Biochemist: What surface does this antibody Fv cover on its target, the protein listed as Photorhabdus luminescens subsp. laumondii TTO1 complete genome segment 8/17?

The target sequence is: MPTQSDIFTAIKNRILMMKDIEEEEITPESYFISLKFDSLDYVEIQVFVLETYGIMLKAELFSDHSISTLDELTNYVKSKL

The starting Fv is: VH: QVQLQESGPGLVKPSETLSLTCTVSGFSVSTGFYHWVRQAPGKGLEWLGVIVNDKFTNYNTPFTSRLTISVDTSKNQFSLKLSSVTAADTAVYYCARMPHLDPPHWGQGTLVTVSS VL: EIVLTQSPDFQSVTPKEKVTITCRASQSVYENLHWYQQKPDQSPKLLIKHASTLMSGIPSRFSGSGSGTDFTLTINSLEAEDAATYYCQQSNLFPYTFGQGTKLEIK

Predicted structure:
Amino acid sequence: MPTQSDIFTAIKNRILMMKDIEEEEITPESYFISLKFDSLDYVEIQVFVLETYGIMLKAELFSDHSISTLDELTNYVKSKL
Amino acid sequence: QVQLQESGPGLVKPSETLSLTCTVSGFSVSTGFYHWVRQAPGKGLEWLGVIVNDKFTNYNTPFTSRLTISVDTSKNQFSLKLSSVTAADTAVYYCARMPHLDPPHWGQGTLVTVSS
Amino acid sequence: EIVLTQSPDFQSVTPKEKVTITCRASQSVYENLHWYQQKPDQSPKLLIKHASTLMSGIPSRFSGSGSGTDFTLTINSLEAEDAATYYCQQSNLFPYTFGQGTKLEIK
Repeated sequence: MPTQSDIFTAIKNRILMMKDIEEEEITPESYFISLKFDSLDYVEIQVFVLETYGIMLKAELFSDHSISTLDELTNYVKSKL
Repeated sequence: QVQLQESGPGLVKPSETLSLTCTVSGFSVSTGFYHWVRQAPGKGLEWLGVIVNDKFTNYNTPFTSRLTISVDTSKNQFSLKLSSVTAADTAVYYCARMPHLDPPHWGQGTLVTVSS
Repeated sequence: EIVLTQSPDFQSVTPKEKVTITCRASQSVYENLHWYQQKPDQSPKLLIKHASTLMSGIPSRFSGSGSGTDFTLTINSLEAEDAATYYCQQSNLFPYTFGQGTKLEIK
């Protein structure tokens, strides 16, 4: 079973491959808006989580602000394992 | 070197299906963000839709009932099919790959004319 | 759907002058607004991503600014080769949308 730390690190590493940002800019408290996420970035994360953990992230989770930060996403993914 | 090239018939009859293929070199079509955009003569750019990682599609609202974007991984191609065309569908059609870190790559465009 | 409205639709400009093109979004797109240049019979070319990030190989006379709903593309000293149509494009929400375009011609 992946730990919360394992999940955060996996998502962080994926974001580093997607965005031209420094590793230090990504913390558990980071907002996706502050990382300049657009519609394709959210889709990329949805696909990554589905392929890695078998969890379907609905787009509404991001658009209704249920998930706005990396730690909120990490907690959600952990809760569905 | 990444290249995208549109191919398909330049003339389509009204009510038939417009079918175009984009051949991708330098990247696998099974990963990434592959778009179709069109431009009617003398008009602006209109986004049609995207296929993401050979799994997710999203189509512009007026086209949801007529448009299909699909992938052929064996040929490293993605395709557009637009059914029930009219003269209003006459345009230059572009395929594009728009990655987050790399500059976008566009095909050269292909004119499709819808005429009897 | 997010509507992008550019201003002006058309402008005839003397070389070496400063050109300003605006793009207004019908709702906030944050910084998810991009600028393209298109010359006749050519594919669109990305100039500026995320409101203000100049793409590699684009002359420094091009700059972009803005966030939220109001965005500006600036050409600080127009060159003859800059005659083209310019489009803003938002990627904040599907469907992606483009502005109607701004055509620049050289006097």

Structural biologist: It covers a helix bearing both hydrophobic and acidic side chains, the loop leading into it, and a neighboring methionine-containing stretch. All the structures and binding outcomes here are computed, not measured. HC and LC mark the antibody's heavy and light chains, each numbered sequentially.

Biochemist: Is the HC Pro99 to Asp variant worth synthesizing for tighter binding?

Structural biologist: Likely yes: predicted binding improves, and it becomes the current lead. Neither residue at this CDR-H3 position makes a lasting target contact, but neighboring HC His100 gains packing and a hydrogen bond with target Glu44. Replacing proline may let the loop position that histidine better.

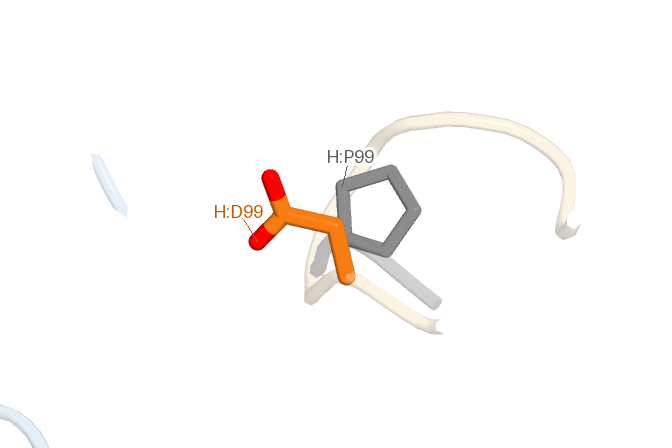
HC Pro99 to Asp, with the old side chain gray and the new orange; target residues, blue in other close-ups, are too distant to be drawn. The close-ups each come from a single predicted structure, whose polar contacts are dashed; a bond that most other predictions lack is treated as absent in the text.

Biochemist: What does LC Ser91 to Gly do to binding?

Structural biologist: Nothing notable is predicted, so the lead stays. This CDR-L3 position loses its hydrogen bond to target Asp38 but keeps its backbone bonds to target Ser39. Those need no side chain, which probably explains the tolerance.

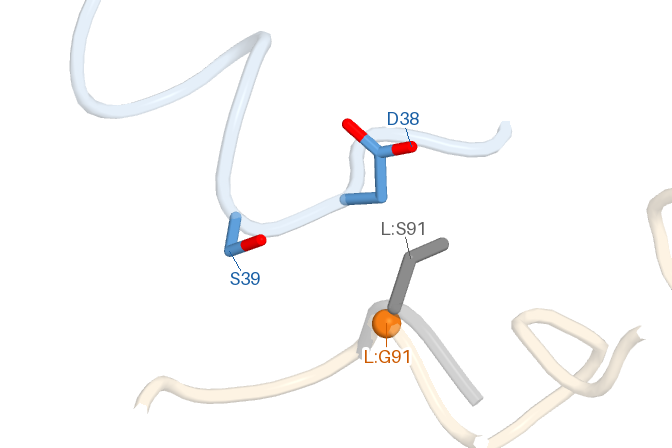
LC Ser91 to Gly, beside target Asp38 and Ser39.

Biochemist: Can I order HC His100 to Tyr without worrying about losing binding?

Structural biologist: No, predicted binding drops sharply. The histidine packs against target Met18, Leu40, Asp41 and Glu44, hydrogen bonding to both acids. The variant cannot be placed reliably, but I suspect a larger ring with one hydroxyl cannot replace two ring nitrogens between those carboxylates.

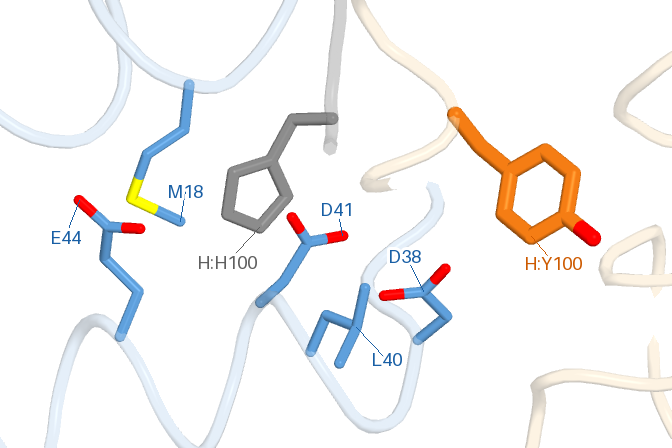
HC His100 to Tyr, laid onto the earlier design's pose, with target Met18, Leu40, Asp41 and Glu44.

Biochemist: What's the verdict on LC Phe94 to Tyr?

Structural biologist: Unfavorable: much weaker predicted binding. This CDR-L3 phenylalanine rests against target Ser39, Leu40 and Val43. The variant's binding geometry is uncertain, though burying a hydroxyl on that largely hydrophobic patch could be costly.

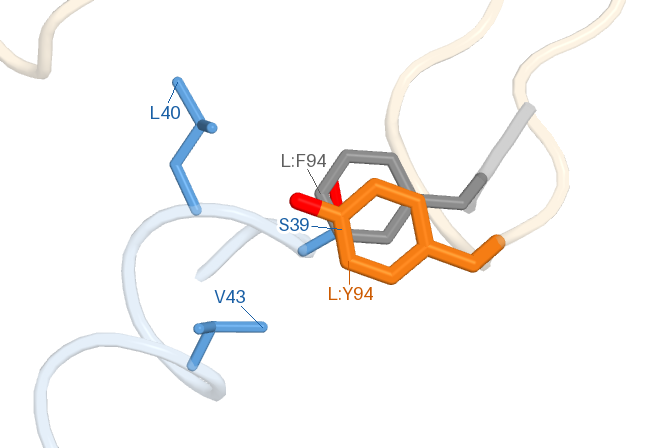
LC Phe94 to Tyr, with target Ser39, Leu40 and Val43.

Biochemist: Is HC Leu101 to Lys a stronger binder than the current lead, or a weaker one?

Structural biologist: Neither; it is predicted to bind equivalently, so leucine stays. Both side chains lie against target Met18, Lys19 and Asp20, and the new one adds hydrogen bonds to the backbone of target Leu16 and Lys19. Those may only repay the cost of taking water away from its charged amine.

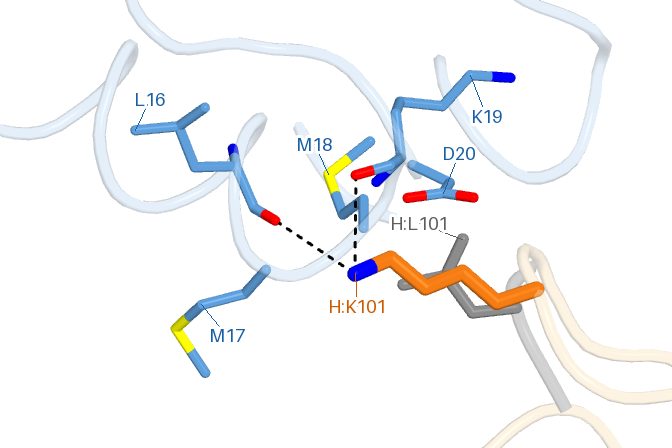
HC Leu101 to Lys, along target Leu16 through Asp20.

Biochemist: Is HC Leu101 to Trp harmful or helpful?

Structural biologist: Harmful, by the prediction. No dependable model shows what replaces leucine's packing on target Met18, Lys19 and Asp20. Since flexible lysine is tolerated, the rigid indole may simply be too bulky.

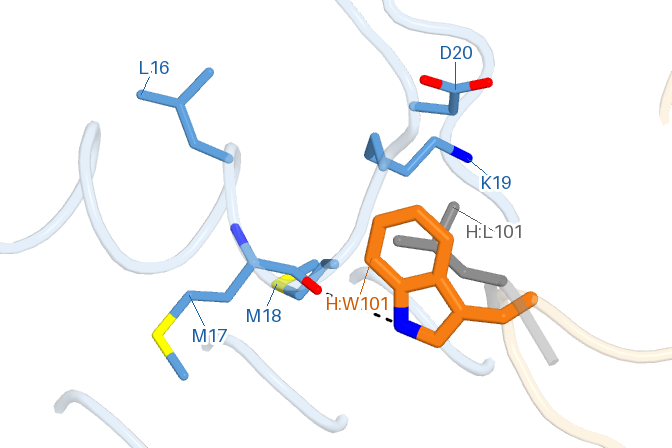
HC Leu101 to Trp, along target Leu16 through Asp20.

Biochemist: Would LC Phe94 to Ser be worth making for tighter binding?

Structural biologist: No, it is expected to bind far worse. Its placement is unresolved, but a small polar serine is presumably a poor substitute for a ring covering target Leu40 and Val43.

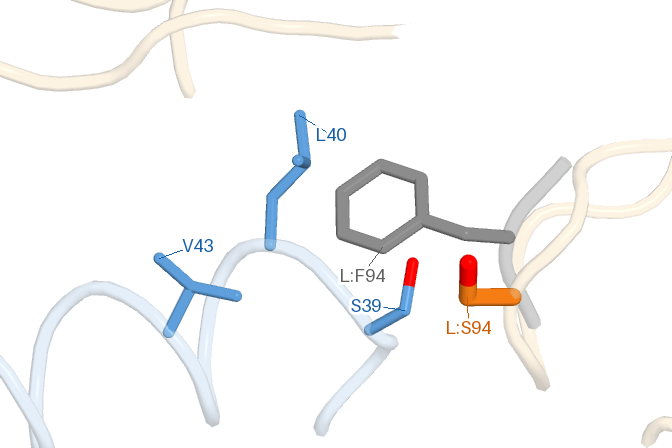
LC Phe94 to Ser, with target Ser39, Leu40 and Val43.

Biochemist: How does LC Asn92 to Val affect binding?

Structural biologist: It weakens predicted binding. This CDR-L3 asparagine only grazes target Asp38 and Ser39, and the variant yields no trustworthy structure, so the contacts don't explain the loss.

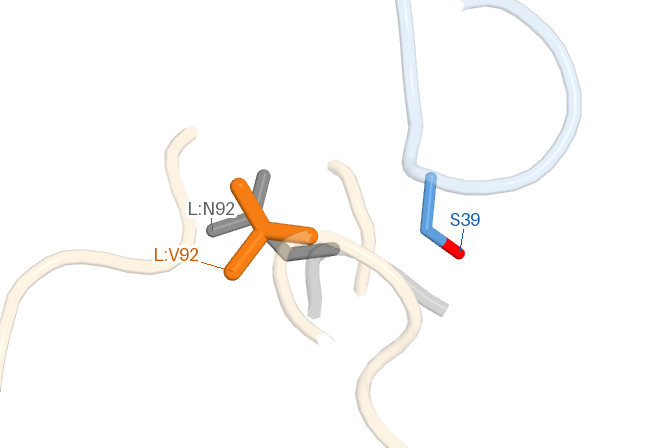
LC Asn92 to Val, near target Ser39.

Biochemist: Can I order LC Tyr96 to Trp without risking binding?

Structural biologist: Yes, predicted binding improves greatly, and the mutation joins HC Asp99 in the current lead. Both residues at this CDR-L3 position hydrogen bond to target Ser39 and pack against target Leu40. The partners are unchanged, so I can only infer that the broader indole fills the space better while still offering a hydrogen bond donor.

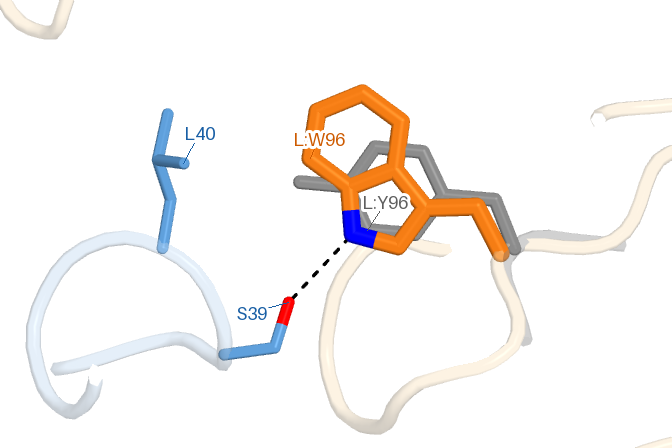
LC Tyr96 to Trp, with target Ser39 and Leu40.

Biochemist: What's the binding verdict on LC Asn92 to Leu?

Structural biologist: Unfavorable: weaker in the model. In this lead, the asparagine's backbone hydrogen bonds to that of target Ser39, and leucine keeps the bond. Elsewhere, HC His100 and HC Leu101 lose contact with target Met18, and the latter also with target Lys19. A hydrophobic residue here may shift how the Fv sits, which could apply to valine too.

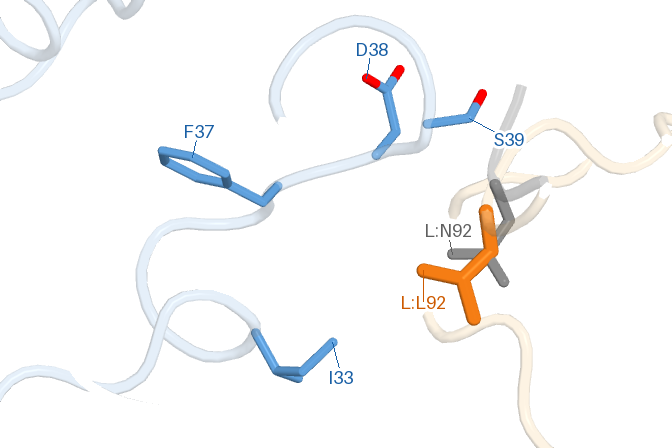
LC Asn92 to Leu, with target Ile33, Phe37, Asp38 and Ser39.

Biochemist: Which describes LC Tyr30 to Arg: stronger than the current lead, or weaker?

Structural biologist: Weaker, as computed. Like tyrosine, arginine at this CDR-L1 position touches target Ile33. It also hydrogen bonds to the backbone of target Phe37, but LC Asn32 loses its own bond there. The exchange apparently gains nothing, and an aromatic ring may suit the isoleucine better.

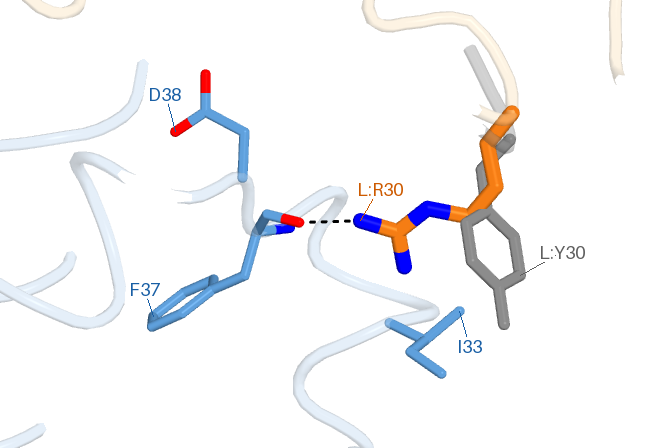
LC Tyr30 to Arg, with target Ile33, Phe37 and Asp38.

Biochemist: Does LC Trp96 to Phe help or harm?

Structural biologist: It harms predicted binding. Phenylalanine still meets target Leu40 but cannot hydrogen bond to target Ser39. Tyrosine makes that bond and also trails tryptophan, so ring size and the donor probably both matter.

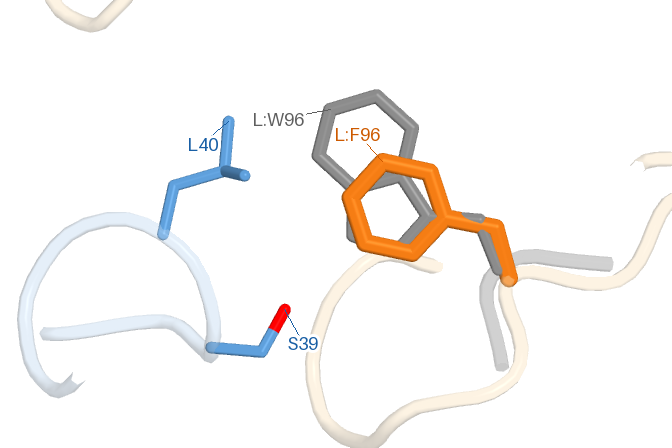
LC Trp96 to Phe, with target Ser39 and Leu40.

Biochemist: If I want tighter binding, is HC Val52 to Leu worth synthesizing?

Structural biologist: Yes, the predicted gain is large, and this becomes the current lead. In CDR-H2, valine packs against target Val43, whereas leucine only brushes target Val43 and Val47. HC Lys55 gains packing on target Val47, while HC Asp99 comes near target Glu44, normally an unfavorable pairing. The loops may settle differently, but these contacts don't account for so large a gain.

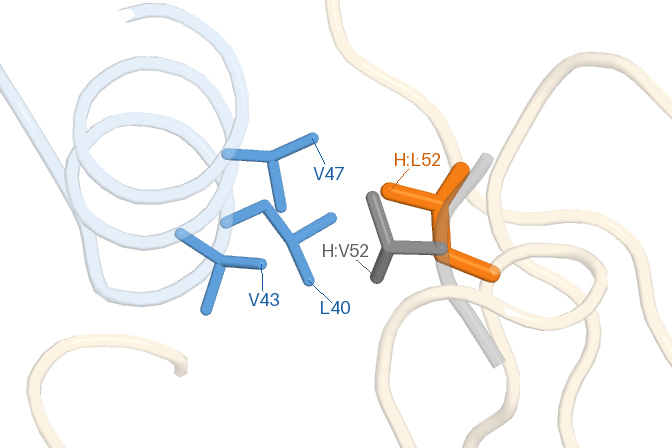
HC Val52 to Leu, with target Leu40, Val43 and Val47.

Biochemist: What does LC Asn32 to Leu do?

Structural biologist: Predicted binding holds steady, and the lead is unchanged. This CDR-L1 asparagine hydrogen bonds to the backbone of target Phe37 and touches target Asp38. Leucine gives up the bond and packs across target Lys36, Phe37 and Asp38, while HC Phe33 loses contact with target Glu44. It looks like an even trade.

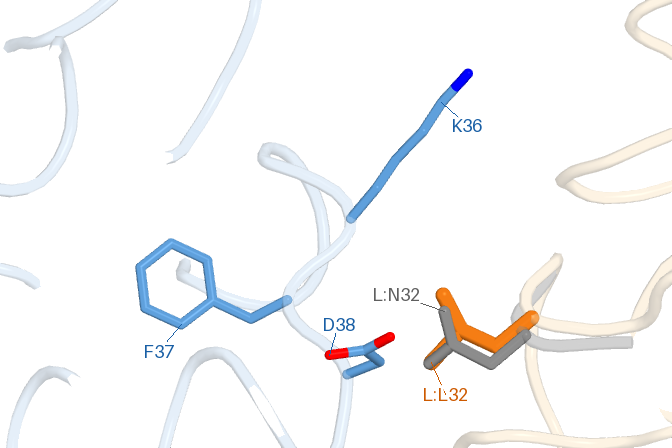
LC Asn32 to Leu, with target Lys36, Phe37 and Asp38.

Biochemist: Can I order HC Leu101 to His and expect to keep binding?

Structural biologist: Yes, binding is expected to hold, though the lead keeps leucine. Histidine retains packing on target Met18 and Lys19, loses target Asp20, and hydrogen bonds to the backbone of target Met18. As with lysine, an added polar contact seems to bring no net benefit.

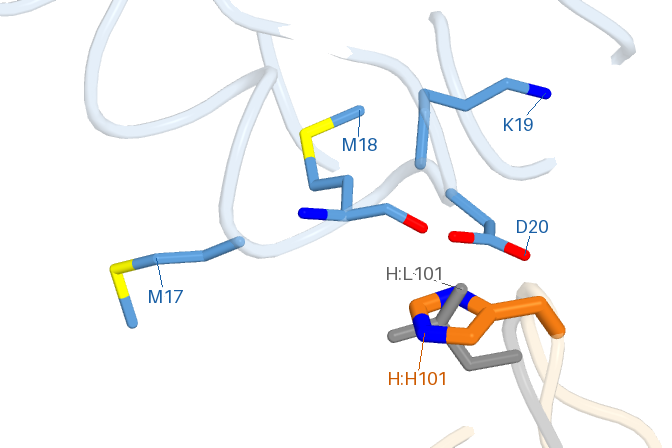
HC Leu101 to His, along target Met17 through Asp20.

Biochemist: And the verdict on HC Leu52 to Met?

Structural biologist: Indifferent: no real predicted change, so leucine stays. Methionine packs against target Val47, which leucine only skims. HC Phe33 loses its packing on target Glu44, but HC Asp99 is no longer close to that like charge, so the effects may cancel.

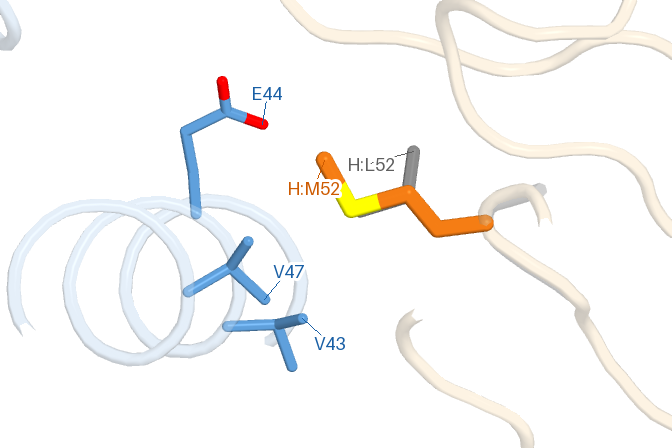
HC Leu52 to Met, with target Val43, Glu44 and Val47.

Biochemist: On the current lead, does LC Phe94 to Tyr give a stronger binder or a weaker one?

Structural biologist: A far weaker one, the prediction says. Tyrosine keeps contact with target Ser39 but loses target Leu40 and Val43. Target Glu44 also parts from HC Phe33 and HC Asp99. This fits the idea that the hydrophobic patch disfavors a hydroxyl.

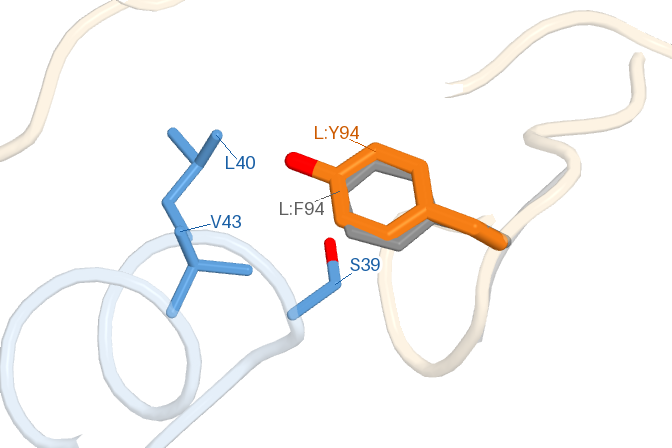
LC Phe94 to Tyr, beside target Ser39, Leu40 and Val43.

Biochemist: Is LC Phe94 to Leu harmful or helpful?

Structural biologist: Neither, in the model, so phenylalanine stays. Leucine also keeps only target Ser39, and HC Phe33 again loses target Glu44. Lost packing alone therefore cannot explain tyrosine's result. Polarity is the likelier problem, since tyrosine and serine both carry a hydroxyl.

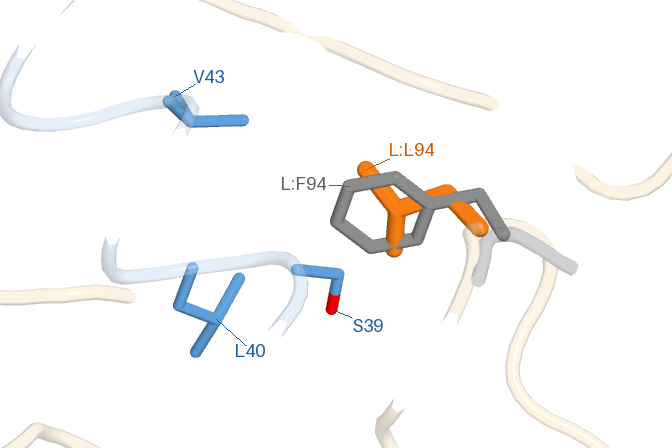
LC Phe94 to Leu, with target Ser39, Leu40 and Val43.

Biochemist: Which design comes out best overall?

Structural biologist: The one combining HC Pro99 to Asp, LC Tyr96 to Trp and HC Val52 to Leu. It is predicted to bind far better than the start, with a confidently modelled interface.

Its sequence is: VH: QVQLQESGPGLVKPSETLSLTCTVSGFSVSTGFYHWVRQAPGKGLEWLGVILNDKFTNYNTPFTSRLTISVDTSKNQFSLKLSSVTAADTAVYYCARMDHLDPPHWGQGTLVTVSS VL: EIVLTQSPDFQSVTPKEKVTITCRASQSVYENLHWYQQKPDQSPKLLIKHASTLMSGIPSRFSGSGSGTDFTLTINSLEAEDAATYYCQQSNLFPWTFGQGTKLEIK

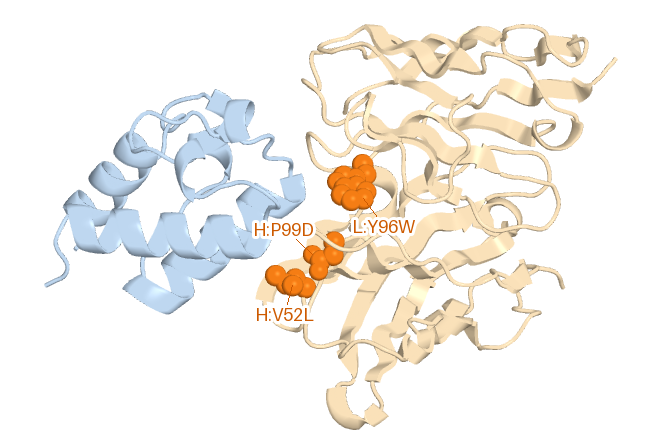
The final complex, with the target pale blue, the binder pale orange, and side chains that differ from the start as orange spheres.

Biochemist: So what does this target want from a binder?

Structural biologist: The predictions favor an interface centered on the target helix from Ser39 to Glu44. That means histidine at HC 100 to bond with both acids, tryptophan at LC 96 to combine a broad ring with a donor, and a nonpolar phenylalanine or leucine at LC 94. They also prefer leucine or methionine over valine at HC 52, and aspartate over proline at HC 99, possibly through indirect effects.

Around that center, they favor keeping LC Tyr30 and LC Asn92, while LC 32, LC 91 and HC 101 allow some variety. Salt bridges from HC Lys55 to target Glu51 and from LC Glu31 to target Lys36 persist, though no variant tests them. For predicted binding, avoid tyrosine or serine at LC 94, tyrosine at HC 100, tryptophan at HC 101, phenylalanine at LC 96, arginine at LC 30 and branched hydrophobic residues at LC 92.